Interface edits in an antibody Fv modelled against a bacterial acyl carrier protein

An acidic, largely helical surface is a difficult one to grip. Its carboxylates are well solvated, and a binder that covers them must replace the lost water with suitable partners while finding the small nonpolar patches in between. The site studied here, on an acyl carrier protein from Psychromonadaceae, posed this problem to an antibody Fv. All structures and binding effects were computed, and none has been confirmed by experiment.

Target sequence: MDSLELKTLILEELNNIAPEIEPHEVPDDQDMRDALELDSMDFLNLVTAVSKRTQAAIPEADYPKVLTVNGMVEYLLNVLN

Starting Fv: VH: QVQLVQSGAEVKKPGSSVKVSCKASGGTSNKYIVSWVRQAPGQGLEWMGWIYVADGETNYAQKFQGRVIITADESSNTAYMELNSLKSEDTAVYYCAKMFYVINDRTETPINPYLKIWGQGTMVTVSS VL: DIVLTQTPLSLPVSLGDQASISCRSSQSLLDSNGNNRLHWYLQKPGQSPKLLIYKASNLQSGVPDRFSGSGSGTDFTLKISRVEAEDLGVYFCSQINDSLPATFGAGTKLELK

The predicted pose of the binder on its target:
Amino acid sequence: MDSLELKTLILEELNNIAPEIEPHEVPDDQDMRDALELDSMDFLNLVTAVSKRTQAAIPEADYPKVLTVNGMVEYLLNVLN
Amino acid sequence: QVQLVQSGAEVKKPGSSVKVSCKASGGTSNKYIVSWVRQAPGQGLEWMGWIYVADGETNYAQKFQGRVIITADESSNTAYMELNSLKSEDTAVYYCAKMFYVINDRTETPINPYLKIWGQGTMVTVSS
Amino acid sequence: DIVLTQTPLSLPVSLGDQASISCRSSQSLLDSNGNNRLHWYLQKPGQSPKLLIYKASNLQSGVPDRFSGSGSGTDFTLKISRVEAEDLGVYFCSQINDSLPATFGAGTKLELK
């Protein structure tokens, strides 16, 4: 999977959680919780859905590395390759 | 919650025109694409065209080119579909649908779009 | 234009049955990234279509996991493991590529025997 595929997957799941937000307007380098006003359950649901679709484990200890769209893409690229 | 609310049912005579509205609510932006799709009674779905609401760019299915005009008022988040020179075959329910898509940064084009949120439909009956 | 052929056009079932609906595309819907641009909708009587499955196999939020989608390229399948009354209606497959036009299958009516 390349970075564009992973970003698309993340934005799909973000839109499922927050359908009012246009995917292409999500900031790539800003904490998604703050930028999109996601509570902790929303963020957990996001990480869980992304982990399931990519078949990549994202342990809770690594959540600080996946707070931004770009951070999550980089994390997943390292885990999957 | 994102919703698309369409204008009410219309009865039209052959040769006239109809203009259906589709108001989006619950969204945070005018940077989205709305498609128009129709369904004749007992029939399948037929795509008519789309509009990018923010700048008014359109794309029409060849079958409707020259008869359909899709417009948008970005300040009210409302898209419109006008179909001219109506025939009895144009009797259908007309839907608007908001597309989900991601932009390819290199080509600046939508990738993997699909119709995610649908309006309730507007019945247009064309009869003499 | 890309033609989508659905089979069967009518699928009579009893509640609790497994149901399987096929969609065949006249052209491959597989993109260069391995994504299949095939989507499934349910239209209940008197309602607008509702998205069930996007990109062949991904369940839309709120869709029960008794629904599943599979297939790749030109041949796709929607399955319902145990049909419930709220599942009755017409199922459409759909494709949209970057160049358009979007097209739809003719629909499969899932109805009680």
């Amino acid at each position: 999977m390349d970075s564009l595929e992973l970003k698309t997957l993340i934005l799909e799941e973000l839109n499922n959680i927050a359908p009012e937000i246009e995917p292409h307007e999500v900031p790539d380098d800003q904490d998604m919780r703050d930028a999109l006003e996601l509570d902790s359950m929303d963020f957990l649901n996001l990480v869980t859905a992304v982990s399931k679709r990519t078949q990549a484990a994202i342990p809770e200890a690594d959540y600080p590395k996946v707070l931004t769209v770009n951070g999550m893409v980089e994390y997943l690229l390292n885990v999957l390759n | 919650q994102v919703q698309l609310v369409q204008s009410g049912a219309e009865v039209k005579k052959p040769g006239s025109s109809v203009k259906v509205s589709c108001k989006a609510s619950g969204g945070t932006s005018n940077k989205y694409i709305v498609s128009w799709v129709r369904q004749a009674p007992g029939q399948g779905l037929e795509w008519m065209g789309w509009i990018y609401v923010a700048d008014g760019e359109t794309n029409y299915a060849q079958k409707f080119q020259g008869r359909v005009i899709i417009t948008a008022d970005e300040s009210s988040n409302t898209a419109y579909m006008e179909l001219n020179s109506l025939k009895s075959e144009d009797t259908a329910v007309y839907y608007c649908a908001k597309m989900f898509y991601v932009i390819n940064d290199r080509t600046e084009t939508p990738i993997n779009p699909y119709l995610k949120i649908w309006g309730q439909g507007t019945m247009v009956t064309v009869s003499s | 234009d890309i033609v989508l052929t659905q089979t069967p056009l009518s699928l009579p079932v009893s509640l609790g049955d497994q149901a399987s609906i096929s969609c065949r595309s006249s052209q491959s819907l597989l993109d260069s990234n391995g994504n299949n641009r095939l989507h499934w909708y349910l239209q209940k009587p008197g309602q607008s279509p509702k998205l069930l499955i996007y990109k062949a196999s991904n369940l839309q939020s709120g869709v029960p996991d008794r629904f599943s989608g599979s297939g790749s390229g030109t041949d796709f399948t929607l399955k319902i493991s145990r049909v419930e009354a709220e599942d009755l209606g017409v199922y459409f497959c759909s494709q949209i590529n970057d160049s358009l036009p979007a097209t739809f299958g003719a629909g499969t009516k899932l109805e009680l025997k």

Binder residues are marked HC (heavy chain) or LC (light chain), and unmarked residues belong to the target. Numbering is sequential along each chain. Each trial was made from, and compared with, the best design so far, called the parent.

Trial 1 made HC Thr28→Lys/LC Asp98→Glu. HC Thr28, in CDR-H1, had hydrogen-bonded to the backbone of Glu20, while LC Asp98 had no steady contact. According to the prediction, the variant bound better than the parent, and it was carried forward. HC Lys28 kept the backbone-to-backbone bond and lay against Glu20, whereas LC Glu98 still made no lasting contact. A long cationic side chain plausibly suited this acidic loop, although neither edit was tested separately.

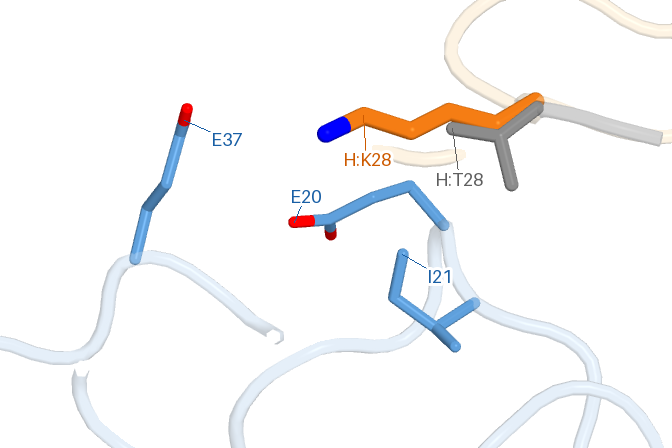
HC Thr28→Lys near Glu20, Ile21 and Glu37, with the old side chain in gray, the new one in orange and target residues in blue. Each close-up shows one of several predicted models, with close polar atoms joined by dashes; the text counts only contacts that most of the models share.

Trial 2 made HC Tyr32→Asn/LC Tyr54→Glu. HC Tyr32 had rested on Glu22, and LC Tyr54, a framework residue, had covered Glu12 and hydrogen-bonded to Glu13 and Arg53. Predicted binding trailed that of the parent by a wide margin. No reliable pose was found. Losing both rings and placing a carboxylate beside target glutamates were likely causes.

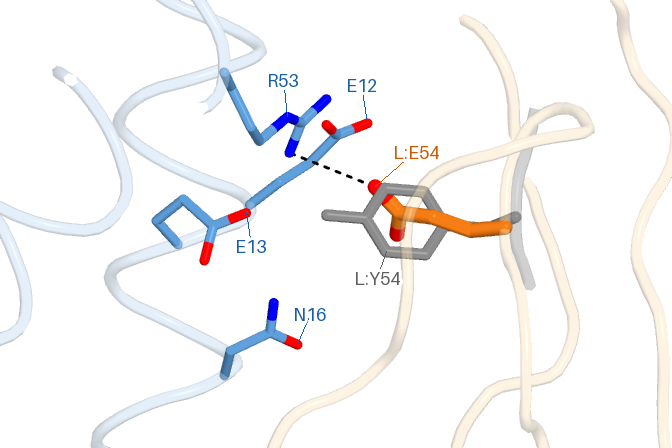
LC Tyr54→Glu with Glu12, Glu13, Asn16 and Arg53.

Trial 3 made HC Asn104→Thr/LC Ser61→Gly. HC Asn104, in CDR-H3, had grazed Leu4, and LC Ser61, in CDR-L2, had lain against Asn16. Once these edits were in place, the binder was predicted to hold the target more loosely. HC Thr104 packed against Leu4, but LC Gly61 scarcely reached Asn16. The salt bridge from HC Asp105 to Lys7 disappeared, as did the packing of HC Val102 on Thr8 and HC Ile111 on Leu4, suggesting that CDR-H3 had been unsettled.

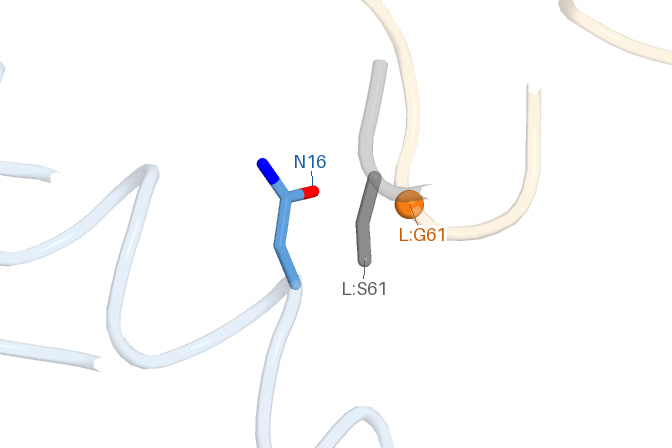
LC Ser61→Gly beside Asn16.

Trial 4 made HC Ser29→Lys/HC Lys98→Ile/HC Val102→Phe. HC Ser29 had hydrogen-bonded to Glu25, HC Lys98 had formed a salt bridge with Glu22, and HC Val102 had packed against Thr8 and Leu11. Taken as a set, the edits were expected to make binding far weaker than the parent's. The model gave no dependable pose. Isoleucine could not maintain the salt bridge, and phenylalanine may have been too bulky for the valine's place.

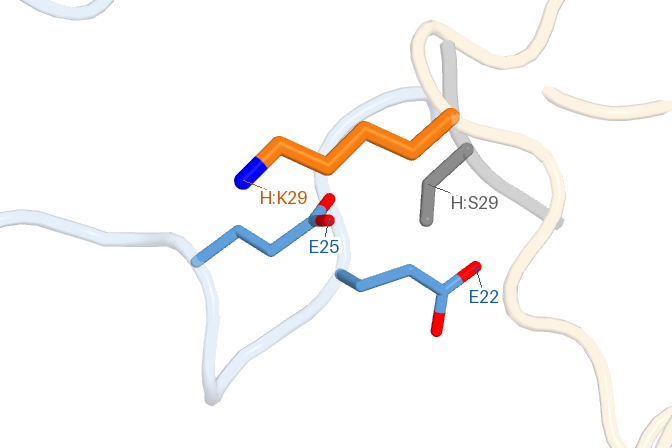
HC Ser29→Lys with Glu22 and Glu25, overlaid on the parent's pose.

Trial 5 made HC Phe100→Tyr/LC Tyr54→Trp/LC Lys55→Glu. HC Phe100 had lain across Leu11, Glu12, Asn15 and Pro23. LC Tyr54 had contacted Glu12, Glu13 and Arg53, and LC Lys55 had paired with Glu12 while sitting near the like-charged Arg53. With these edits, computed binding came out weaker than for the parent. The Fv adopted a different pose, with HC Tyr100 on Glu25, LC Trp54 on His24 and LC Glu55 lacking a stable partner. Charge reversal opposite Glu12, together with the enlarged rings, may have displaced it.

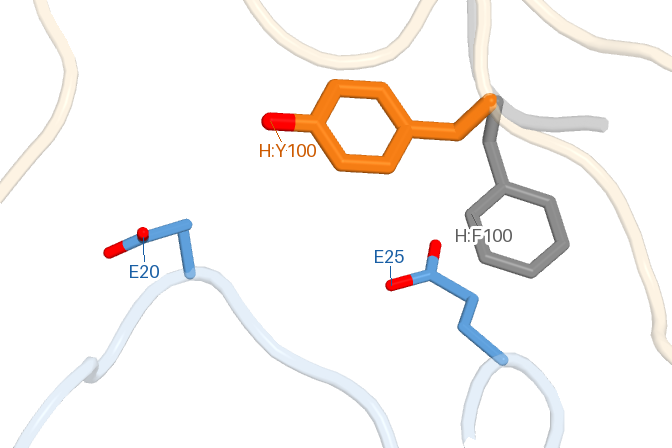
HC Phe100→Tyr with Glu20 and Glu25, the parent overlaid on the variant's pose.

Trial 6 made HC Ser29→Ile/LC Ser61→Glu. These serines had hydrogen-bonded to Glu25 and touched Asn16, respectively. The prediction was that the variant bound worse than the parent. LC Glu61 stayed on Asn16, but HC Ile29 found no steady contact, and the backbone bonds from HC Lys28 to Glu20 and HC Lys31 to His24 were lost. The serine hydroxyl may have helped hold CDR-H1 against the target loop.

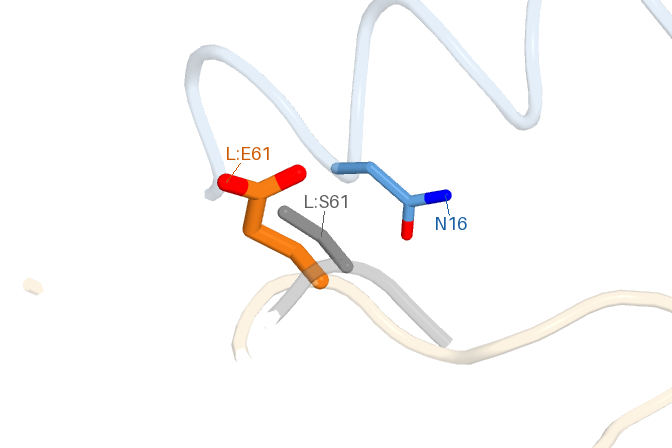
LC Ser61→Glu beside Asn16.

Trial 7 made HC Tyr101→Phe/LC Asn33→Thr. HC Tyr101 had only brushed Pro23 and His24, and LC Asn33, in CDR-L1, had rested on Glu5. Modelled binding fell short of the parent's. HC Phe101 packed against His24, LC Thr33 remained on Glu5, and HC Lys28 gained a salt bridge to Glu37. These contacts did not explain the decline.

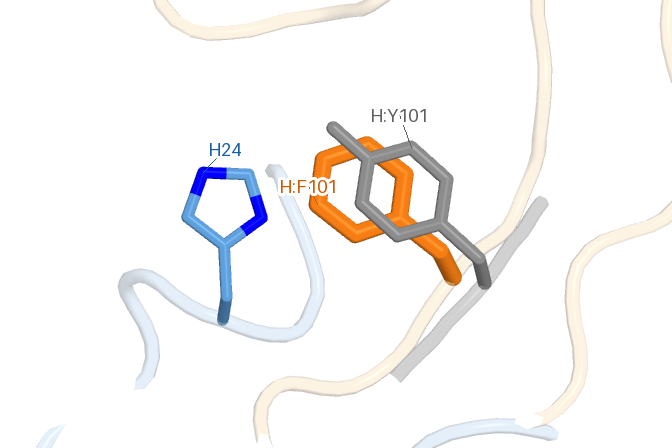
HC Tyr101→Phe beside His24.

Trial 8 made HC Val102→Thr/LC Asn33→Asp/LC Lys55→His. The original residues had packed against Thr8 and Leu11, touched Glu5, and formed a salt bridge with Glu12, respectively. Once edited, the binder was expected to bind less tightly than the parent. HC Thr102 retained only Leu11, LC Asp33 shifted to Leu4, and LC His55 offered Glu12 a hydrogen bond in place of the ion pair. Reduced nonpolar packing and a more negative binding surface could both have contributed.

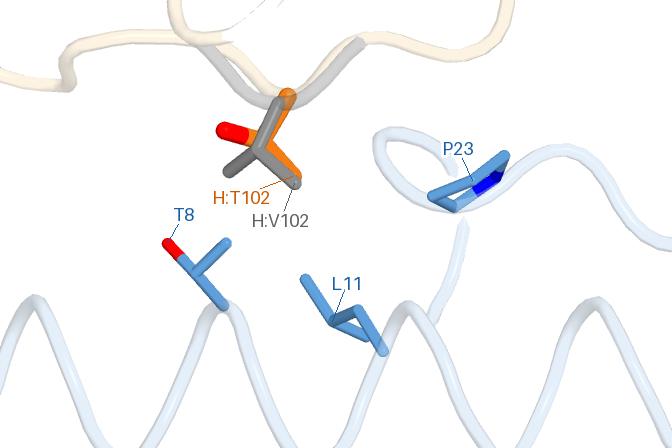
HC Val102→Thr with Thr8, Leu11 and Pro23.

Trial 9 made HC Gly27→Leu/HC Asn104→Asp/HC Tyr114→Arg. The old residues had made only glancing contact with Glu20, Leu4 and Glu12, respectively. Taken together, the edits were predicted to give far tighter binding, and the variant became the parent. HC Leu27 packed against Glu20 and HC Asp104 against Leu4, while HC Arg114 formed a salt bridge with Glu12 and HC Lys28 gained one with Glu37. Filling marginal positions and pairing exposed carboxylates probably helped, but no single edit could be credited.

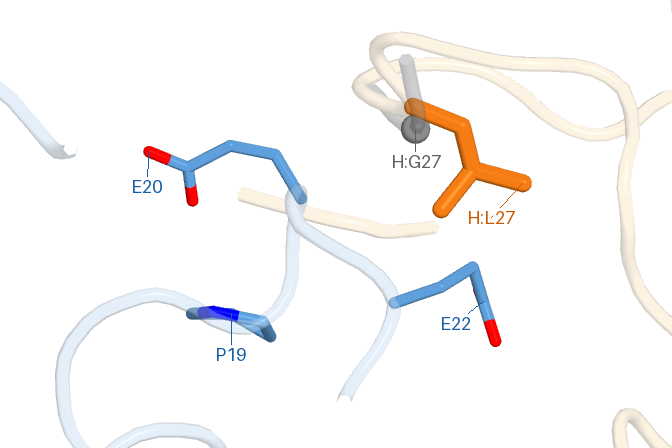
HC Gly27→Leu with Pro19, Glu20 and Glu22.

Trial 10 made HC Phe100→Arg/HC Tyr101→Leu. HC Phe100 had covered Glu12, Asn15 and Pro23, and HC Tyr101 had lain against His24. With this pair, predicted binding came out much weaker than for the parent. The complex could not be placed with confidence. Added positive charge apparently could not make up for the flat packing surfaces of the rings.

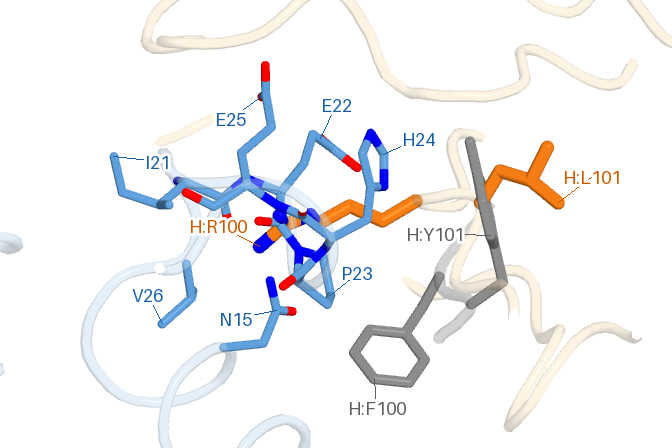
HC Phe100→Arg/HC Tyr101→Leu with Asn15 and Ile21 through Val26, overlaid on the parent's pose.

Trial 11 made HC Ser29→Asp/HC Phe100→Asn, replacing the hydrogen-bond partner of Glu25 and the ring over Glu12, Asn15 and Pro23. According to the prediction, the variant bound far worse than the parent. No convincing pose emerged. Aspartate would be expected to repel Glu25, and asparagine to cover little of the ring's footprint.

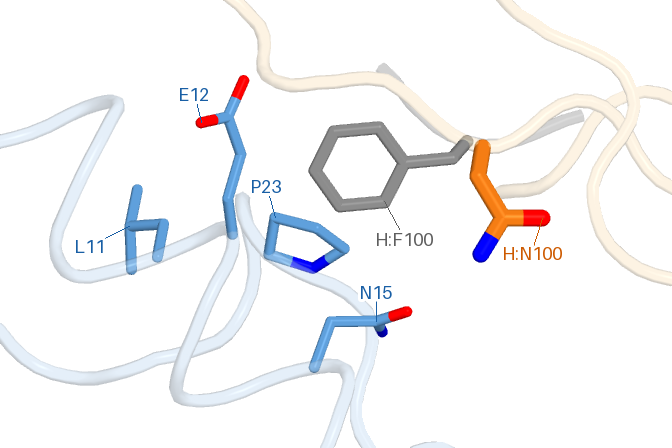
HC Phe100→Asn with Leu11, Glu12, Asn15 and Pro23, overlaid on the parent's pose.

Trial 12 made HC Gly26→Arg/HC Val102→Ser. HC Gly26 had skimmed Glu20, and HC Val102 had sat against Thr8 and Leu11. Computed binding lagged far behind the parent's, and the pose was uncertain. Serine probably covered the nonpolar patch poorly, consistent with the threonine variant, although removing the glycine may also have strained CDR-H1.

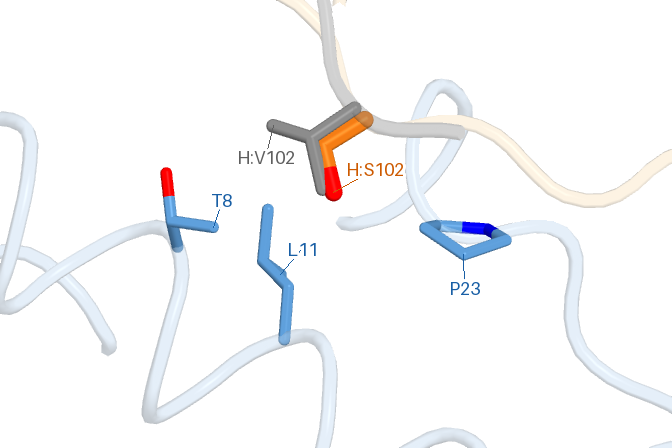
HC Val102→Ser with Thr8, Leu11 and Pro23.

Trial 13 made HC Asn112→Asp/HC Lys116→Leu. HC Asn112 had lightly touched Thr8, and HC Lys116 had hydrogen-bonded to Asn15 and Asn16. Once both edits were in place, the binder was predicted to bind more tightly, and this variant became the parent. HC Asp112 sat near the like-charged Glu12, HC Leu116 only grazed Asn15, and HC Val2 lost contact with Glu20, although HC Tyr101 gained a hydrogen bond to His24. The contacts accounted poorly for the gain; avoiding the cost of desolvating a lysine was one possibility.

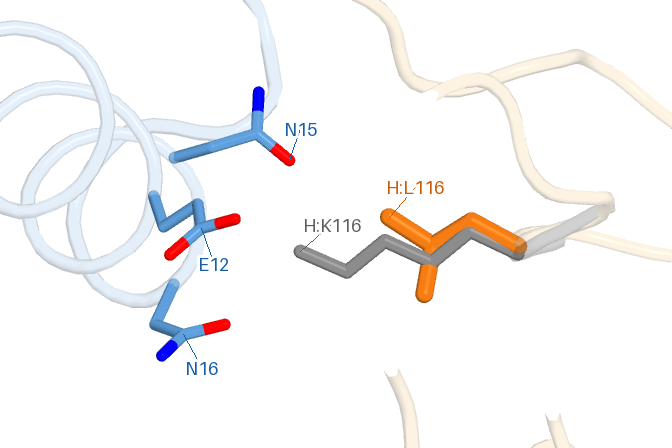
HC Lys116→Leu with Glu12, Asn15 and Asn16.

Trial 14 made HC Asp104→Val/HC Arg114→Asn. HC Asp104 had rested on Leu4, and HC Arg114 had packed against Glu12 and paired with its charge. Taken jointly, the edits were expected to weaken binding greatly. No trustworthy pose was obtained. Losing the arginine may have left Glu12 facing HC Asp112 with too little compensating charge, though the valine could have shared responsibility.

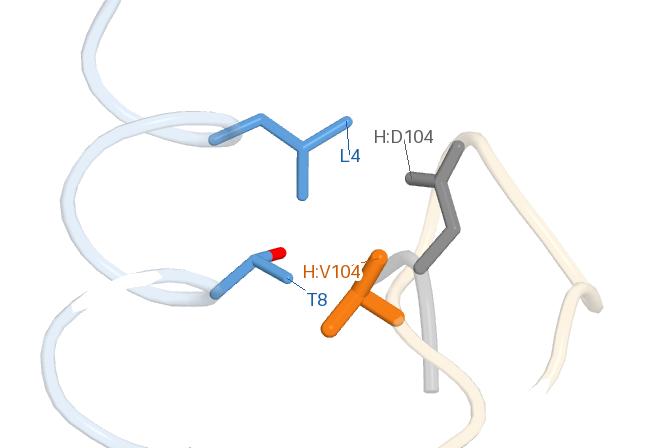
HC Asp104→Val with Leu4 and Thr8.

Trial 15 made HC Ser29→Gly/HC Phe100→Ile. The serine had bonded to Glu25, and the phenylalanine had spanned Glu12, Asn15 and Pro23. With these edits, modelled binding came out far weaker than for the parent. HC Gly29 made no lasting contact and HC Ile100 reached only Asn15. The links from HC Lys28 to Glu37 and HC Tyr101 to His24 also broke. Hydrophobicity without the ring's shape seemed insufficient, though the missing hydroxyl may have mattered too.

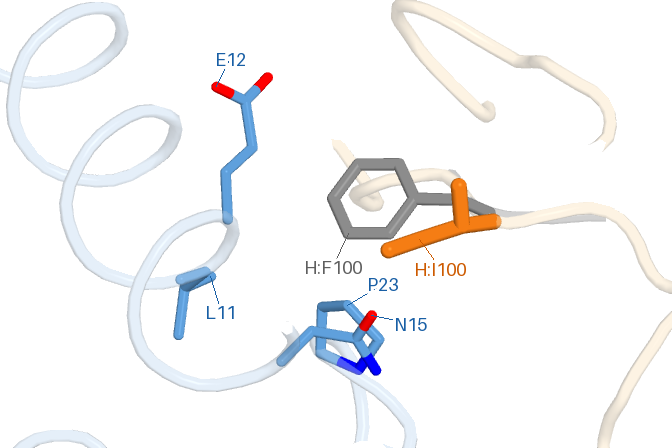
HC Phe100→Ile with Leu11, Glu12, Asn15 and Pro23.

Trial 16 made HC Leu27→Gly/HC Leu116→Lys, restoring the starting residues where leucines had packed against Glu20 and brushed Asn15. The variant was predicted to bind worse than the parent. HC Gly27 hardly reached Glu20, while HC Lys116 recovered its bonds to Asn15 and Asn16. HC Val2 returned to Glu20, and LC Tyr54 gained a hydrogen bond to Glu12. At least one leucine therefore appeared to be worth more than the regained contacts.

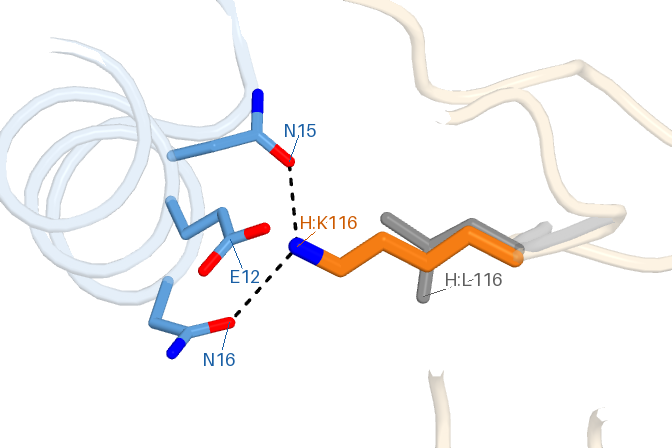
HC Leu116→Lys with Glu12, Asn15 and Asn16.

The best design overall came from trial 13 and carried HC Gly27→Leu/HC Thr28→Lys/HC Asn104→Asp/HC Asn112→Asp/HC Tyr114→Arg/HC Lys116→Leu/LC Asp98→Glu. It was predicted to bind far better than the starting Fv, with a confidently modelled interface.

Final Fv: VH: QVQLVQSGAEVKKPGSSVKVSCKASGLKSNKYIVSWVRQAPGQGLEWMGWIYVADGETNYAQKFQGRVIITADESSNTAYMELNSLKSEDTAVYYCAKMFYVIDDRTETPIDPRLLIWGQGTMVTVSS VL: DIVLTQTPLSLPVSLGDQASISCRSSQSLLDSNGNNRLHWYLQKPGQSPKLLIYKASNLQSGVPDRFSGSGSGTDFTLKISRVEAEDLGVYFCSQINESLPATFGAGTKLELK

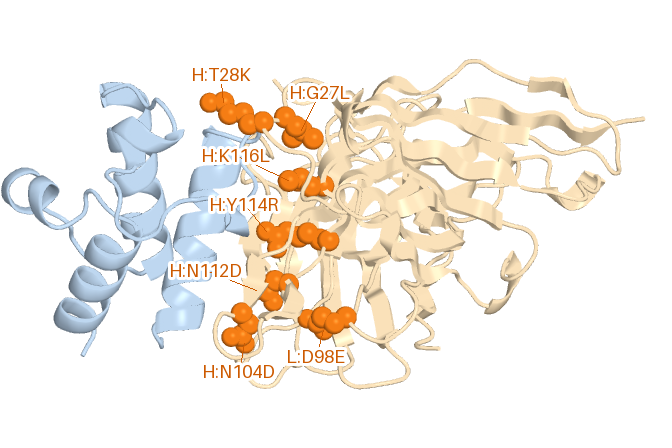
The final complex, with the target in pale blue, the binder in pale orange and side chains that differ from the start as orange spheres.

Although every edit was tested in combination, the predictions favored a consistent pattern. Cations sat opposite particular carboxylates: HC Arg114 and LC Lys55 at Glu12, HC Lys98 at Glu22 and HC Lys28 at Glu37, with HC Asp105 answering Lys7. Packing relied on phenylalanine at HC 100 over Asn15 and Pro23, a compact nonpolar residue at HC 102 against Thr8 and Leu11, and tyrosines at HC 101 and LC 54. CDR-H1 fared best with leucine at HC 27 against Glu20 and a small hydroxyl at HC 29 for Glu25. Variants that replaced the HC 100 ring, made HC 102 polar or bulky, removed the HC 29 serine or took a cation away from Glu12 were all disfavored. Net charge was a poor guide, since some favored variants gained acids and some disfavored ones gained bases; the predictions favored charges with a specific partner, set around well-fitting nonpolar contacts.